# Side-chain replacements in a minibinder for pseudouridine-5'-phosphate glycosidase

The target is pseudouridine-5'-phosphate glycosidase.

Target sequence: MLEKYLDIHPEVAEAIANNRPVVALESTIISHGMPYPQNVETALKVEQTVRDAGAIPATIAIIKGRLTVGLTEEQVEFLGKEGLSVTKASRRDIPFIVAAGKTGATTVASTMILAAMAGIKVFATGGIGGVHRGAQQTFDISADLQELANTDVAVVCAGAKSILDLGLTREYLETFGVPVVGYQTDCLPAFYTRESDFSIDYRLDSSEAIATALNAKWGMGLKGGVVIANPIPEQYAMPKADIDAAIAQALAEAEQQGVGGKESTPFLLARVCELTGGNSLDSNIQLVLNNARLASGIARDLCAE

Starting binder: DERERFQAFAFEMENILEILVANDSEYAELIIDAFEEYLEDQRENVFEDLDEFFEEKGSAVEELRREWRRRQAR

Predicted structure:
């Protein structure tokens, strides 16, 4: 009796009922990412990118105790203004946030759960959680990995950040039978880098091939999700040489202008930001937009099957 | 407004540091140190009501420094 707990935006519900492509989107990027109003602007831009790619966006959160699939602009604005005060909600948090009538921003794990409840098969995010370094002692492993093992949602992402233990993350996914598909790549991307030292399981070069594989998996009753690893677009991956050159230039400028003492640190950081073109923030945004586009293509091809 | 600009700048610097560490930049430790010093100054002298934000950024910096040191030890 999900209707007791679950609110699906009418546009999303209509799309699902009529076999139209829908892409789930997470809400932690809204409340726990950029500050207001940039967080709201970015979320709406991601939604528009899904629409421009021919699919219906469904941003997912828990709003005042309601599992909510397809946020309104007002709800996106609400999350954006609440910011860090919003609980980051994973699987274990859902029943308690609901019972307390509280608001939660959904992680990859909880976004997958709510997407599946609504019948959405494809989810676009920046990156997945993973096995943290030292987890051999701490057991610090993201709930995202267990959700990928159990929930029938394909997650389009740029891999996982390199501060995670990517090797152990791959081993964990392998143990639970979670395929890692590389979109037009032979290695696992590490969020801001297009490559890592780690392989993927299968390379597929089109959304049609991915959709065919997903239909086969779920058509045979093989439960669980799939990681669709989509490298950041090349123009937004800043090469080491360019980064180092920008920092070297910032250092030279600080010396040339005679900036010293307490003033040198703010000057250096400001110039590093300027000389990297403010592109680190743009790279994060463009990475997510890139995943939203691929996810939309996959969702469209799933519907066309 | 000034708070929003600071928070946006801090978010951008965190992303740059992630990129530096991921790419084994020779400048990673220098910029990590600079950002930590900057955050400390902002916490002590400018924004007294952002404790949660500073705790989060401090944790991120610590994690980035740990990863950078791990990479250098190999």

All structures and binding outcomes here are computed predictions, not measurements.

## 1. F11->M, A22->Q, R71->N

Should the binder carry F11->M, A22->Q and R71->N, its predicted affinity falls. M11 keeps target G33 and M34 but trades L281 for P35. Q22 gains hydrogen bonds to target T193 and the A190 backbone, while N71 bonds to R133 instead of S162. The new polar contacts apparently cannot make up for what is lost, and the starting binder remains the working design.

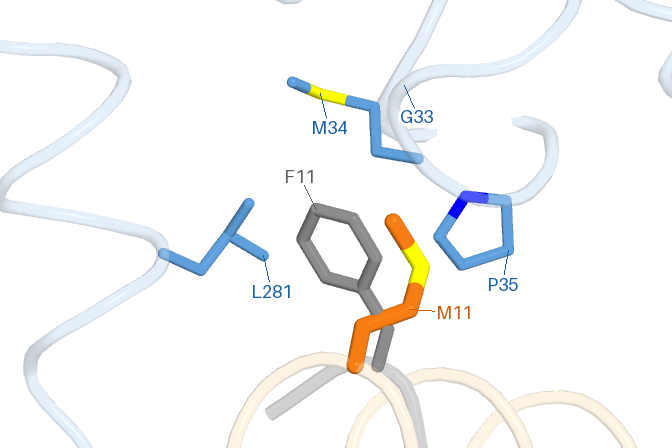
F11->M, with the old side chain gray, the new one orange, and target G33, M34, P35 and L281 blue. Throughout, dashed lines are the polar contacts of just the one model drawn; the discussion ignores those that don't recur across predictions.

## 2. D24->Y, F35->W, E67->Y

In the modelled complex, the variant with D24->Y, F35->W and E67->Y binds less favorably than the working design. Y24 only grazes the target, and the larger W35 settles against target L269. Y67 still touches target R133 but, being uncharged, gives up the salt bridge, and it also leaves I163. Its neighbors on helix 3 lose contacts too, so the cost may lie there.

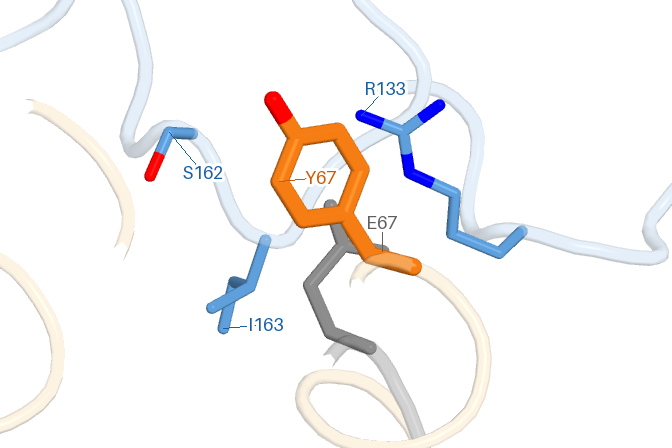
E67->Y beside target R133, S162 and I163.

## 3. Y27->F, R71->M

With Y27->F and R71->M, predicted binding goes down. F27 covers the same target residues as the tyrosine: D244, I247, A248 and L251. M71 cannot reproduce the arginine's hydrogen bond to target S162 and finds no stable partner. That makes it the likelier cause, though neither replacement is tested alone.

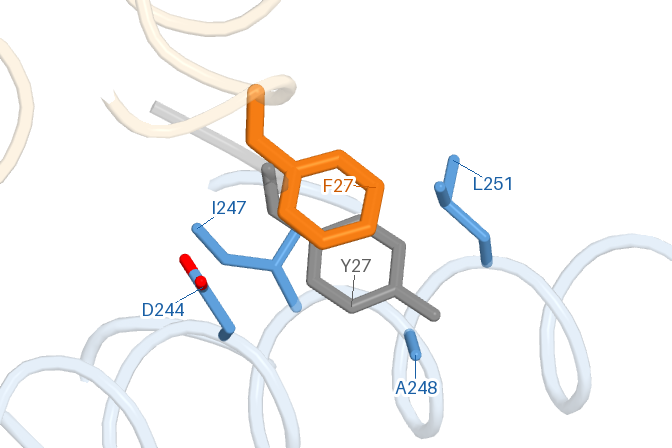
Y27->F with target D244, I247, A248 and L251.

## 4. F11->Y, N15->D, A22->L

If the binder carries F11->Y, N15->D and A22->L, its predicted affinity drops sharply. Y11 exchanges target L281 for P35, and L22 meets target S162. D15 keeps the hydrogen bond to target Y192 and adds contact with S280. These contacts hardly explain so large a drop, but partly burying a charge at binder position 15 might.

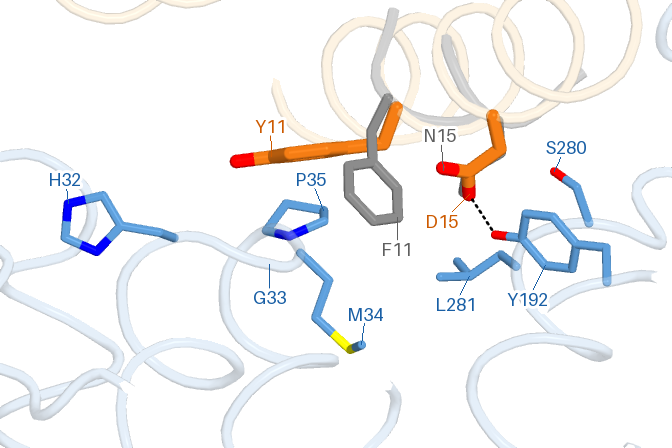
F11->Y and N15->D among target G33, M34, P35, Y192, S280 and L281.

## 5. F11->L, N15->L

Modelled with the target, the F11->L and N15->L variant binds about as favorably as the working design, and is not adopted. L11 leaves target G33, M34 and L281 for P35. L15 loses the hydrogen bond to target Y192 but lies against that residue and S280. Either both replacements are tolerated, or nonpolar packing by one offsets a loss from the other.

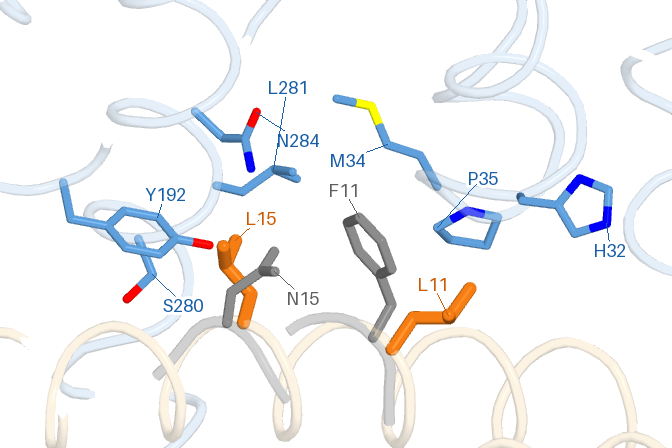
N15->L and F11->L near target M34, P35, Y192, S280 and L281.

## 6. F11->K, E18->G, S25->E

What F11->K, E18->G and S25->E do to predicted binding is push it far down. The binder cannot be placed reliably, so only the old contacts offer clues. Lysine brings charge to the nonpolar patch at target M34 and L281. Glycine removes the salt bridge to target K161 and may loosen helix 1, while glutamate puts an acid where serine bonded to target D244. Any of these could contribute.

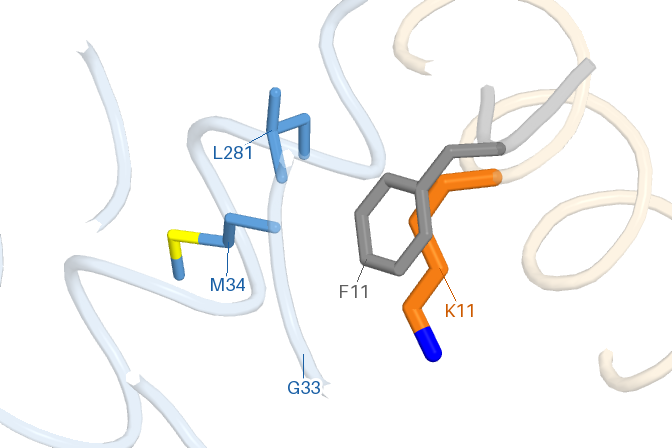
F11->K with target G33, M34 and L281.

## 7. E4->G, E12->A

Should the binder carry E4->G and E12->A, its predicted affinity holds roughly steady. Binder E4 only brushes the target, so little is lost there. E12 rests against target C273 and G278 and has a backbone hydrogen bond with S280, whereas A12 scarcely reaches this area. Both glutamates seem dispensable, but the working design stays unchanged.

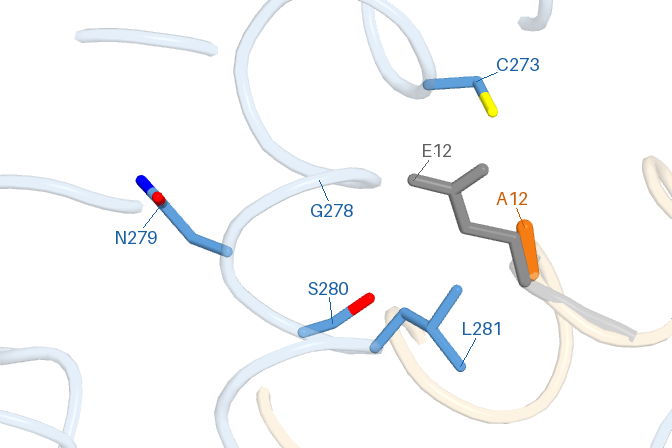
E12->A near target C273, G278 and S280.

## 8. L20->F, D24->G, E48->K

In the computed complex, the L20->F, D24->G and E48->K variant binds about as well as the working design, and is not kept. F20 retains the leucine's contacts with target I243 and I247 and extends to V272 and T276. G24 stays peripheral, and K48 has no lasting partner. Binder N15 loses its hydrogen bond to target Y192, possibly offsetting the extra packing.

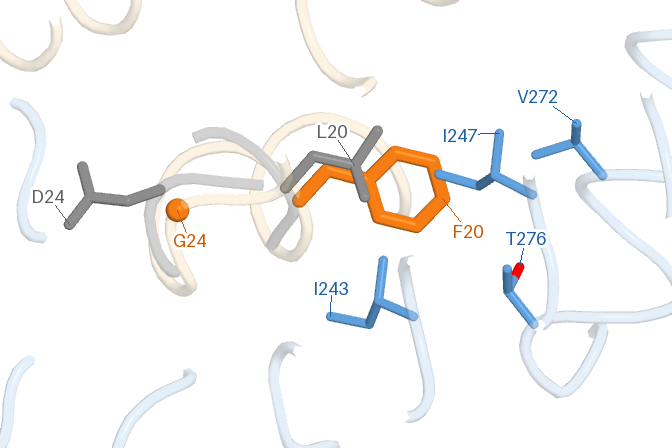
L20->F and D24->G with target I243, I247, V272 and T276.

## 9. F9->E, E52->D, E67->T

With F9->E, E52->D and E67->T, binding is expected to go down. Binder F9 lies across target L269, A270 and C273, a nonpolar surface that the charged E9 fails to engage. T67 keeps target I163 but loses the R133 salt bridge. D52, like the glutamate, only skims target L84, so the other two replacements are the more plausible causes.

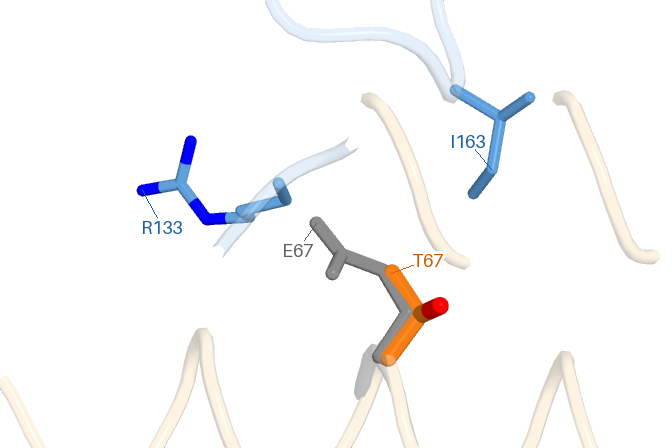
E67->T beside target R133 and I163, with the old binder laid onto the new pose.

## 10. A22->Y, A34->Q

Give the binder A22->Y and A34->Q, and its predicted affinity falls. Y22 loses even the alanine's light touch on target S162 and T193. Q34 keeps target L269, adds L268 and hydrogen-bonds to T265. Elsewhere, binder E63 leaves target I163 and E67 loses its salt bridge to R133, suggesting that the added bulk disturbs how helix 3 sits.

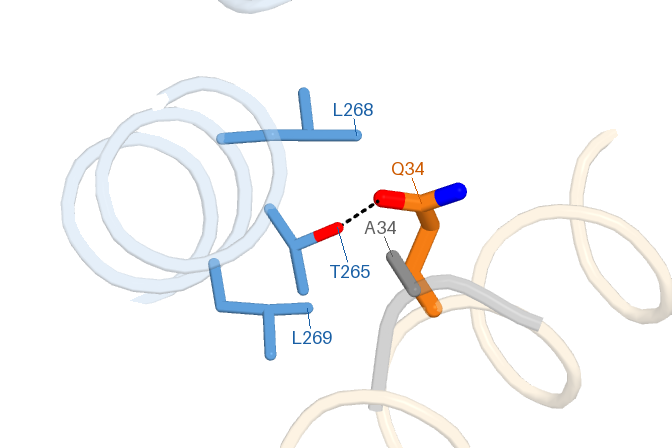
A34->Q with target T265, L268 and L269.

## 11. E18->Q, E63->P

In the model, the E18->Q and E63->P variant binds far less favorably than the working design. Neutral Q18 abandons target Y192 and the K161 salt bridge for I163, P63 loses its own contact with I163, and the binder shifts on the target. Both the missing charge pair and a helix-breaking proline in helix 3 are credible causes.

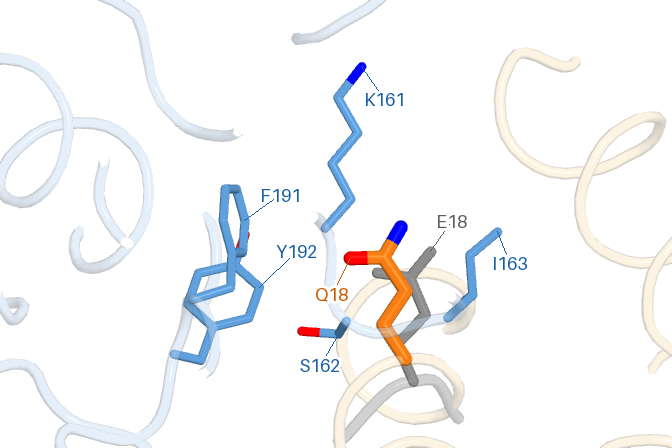
E18->Q among target K161, S162, I163, F191 and Y192.

## 12. D24->M, S25->L

With D24->M and S25->L, predicted binding drops steeply, and no dependable bound arrangement emerges. In the working design, D24 hardly touches the target, while S25 hydrogen-bonds to target D244, which a leucine side chain cannot do. Two nonpolar residues may also unsettle the loop between the binder's first two helices.

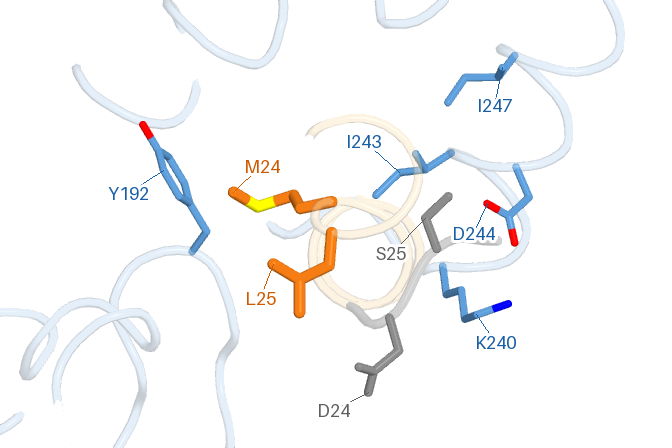
S25->L and D24->M near target K240, I243, D244 and I247, with the variant laid onto the earlier design's pose.

## 13. A8->M, F9->L

Should the binder carry A8->M and F9->L, its predicted affinity rises, and this variant becomes the working design. Where A8 only grazes target P35, the long, flexible M8 fits against P35, Q38 and L281. L9 keeps target L269 and A270 but lets go of C273. The methionine's reach is an appealing explanation, though its effect cannot be separated from the leucine's.

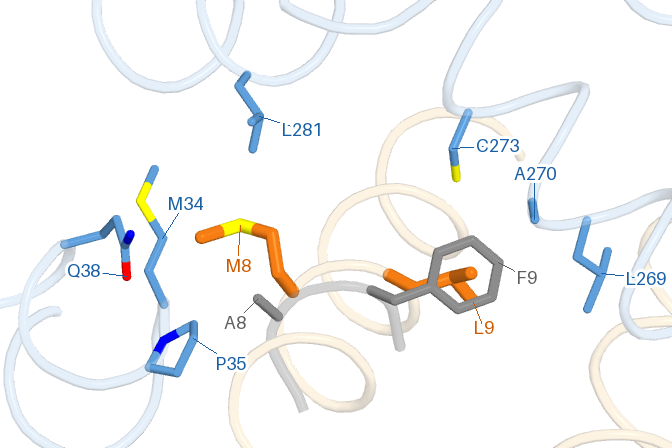
F9->L and A8->M with target P35, Q38, L269, A270, C273 and L281.

## 14. E18->W, E56->Q

In the modelled complex, the E18->W and E56->Q variant binds less favorably than the new working design, and is set aside. W18 leaves target K161 and Y192 for I163. Binder E56 now forms a salt bridge with target K88, which Q56 exchanges for contact with L84. Each replacement removes an acid from beside a target lysine, which may account for the decline.

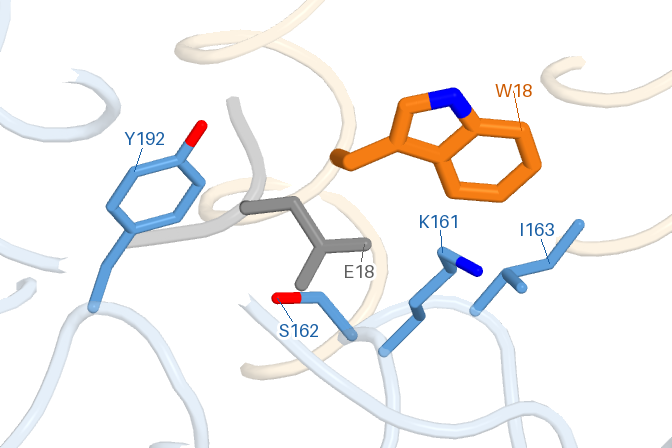
E18->W among target K161, S162, I163 and Y192.

## 15. E4->A, A22->G, E56->Y

With E4->A, A22->G and E56->Y, predicted binding goes up, and all three are carried forward. Y56 gives up the salt bridge to target K88 and lays its ring against H32 and L84. A4 and G22 remain marginal contacts, but nearby, binder V21 now meets target I163 and N23 hydrogen-bonds to S162. Aromatic packing, a closer approach allowed by glycine, or both could explain the gain.

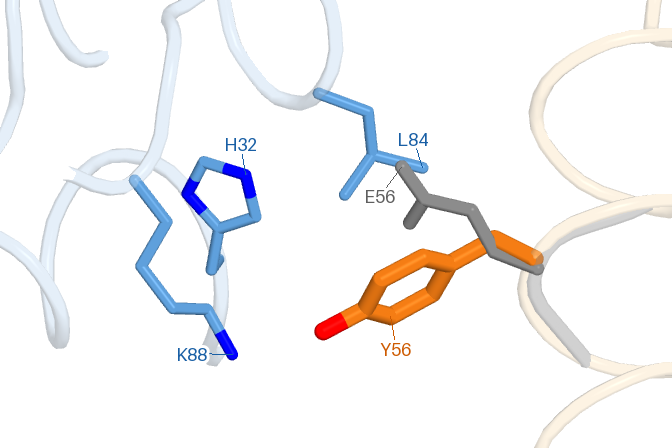
E56->Y with target H32, L84 and K88, with the old binder laid onto the new pose.

## The resulting design

The best design overall carries E4->A, A8->M, F9->L, A22->G and E56->Y. It is predicted to bind far better than the starting binder, with a confidently modelled interface.

Final sequence: DERARFQMLAFEMENILEILVGNDSEYAELIIDAFEEYLEDQRENVFEDLDEFFEYKGSAVEELRREWRRRQAR

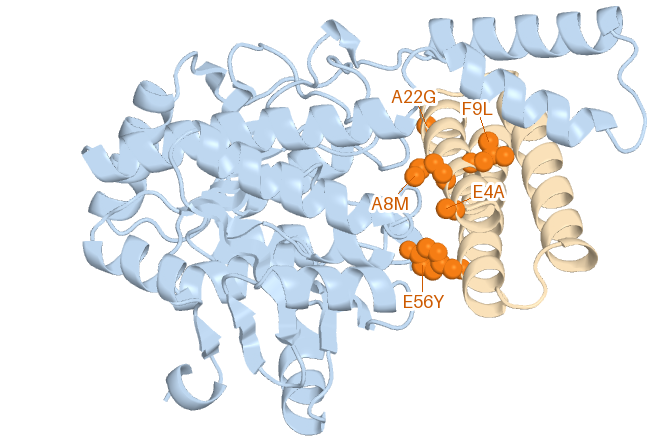
The whole final complex, with the target pale blue, the binder pale orange, and side chains that differ from the start as orange spheres.

## What this target wants from a binder

The predictions favor a largely nonpolar face on helix 1. Binder M8 and F11 cover the patch around target M34, P35 and L281, L9 and M13 meet target C273, and I19 and L20 reach target Y192, I243 and I247. On helix 2, Y27, L30, I31, A34 and Y38 extend this packing over target I247, L251 and L269. On helix 3, the best design offers aromatic Y56 to target H32 and L84, and keeps E67 and R71 by target R133 and S162.

Among polar contacts, the predictions favor an acid at binder position 18 for target K161, a neutral residue at 15 against target Y192, and a small hydrogen-bonding side chain at 25 for target D244. Position 22 appears best kept small, since glutamine, leucine and tyrosine there all accompany weaker predicted binding.

They disfavor variants that put charge at binder positions 9, 11 or 15, make the loop at 24 and 25 nonpolar, or place proline in helix 3. Because every variant combines replacements, these preferences for individual positions remain inferences.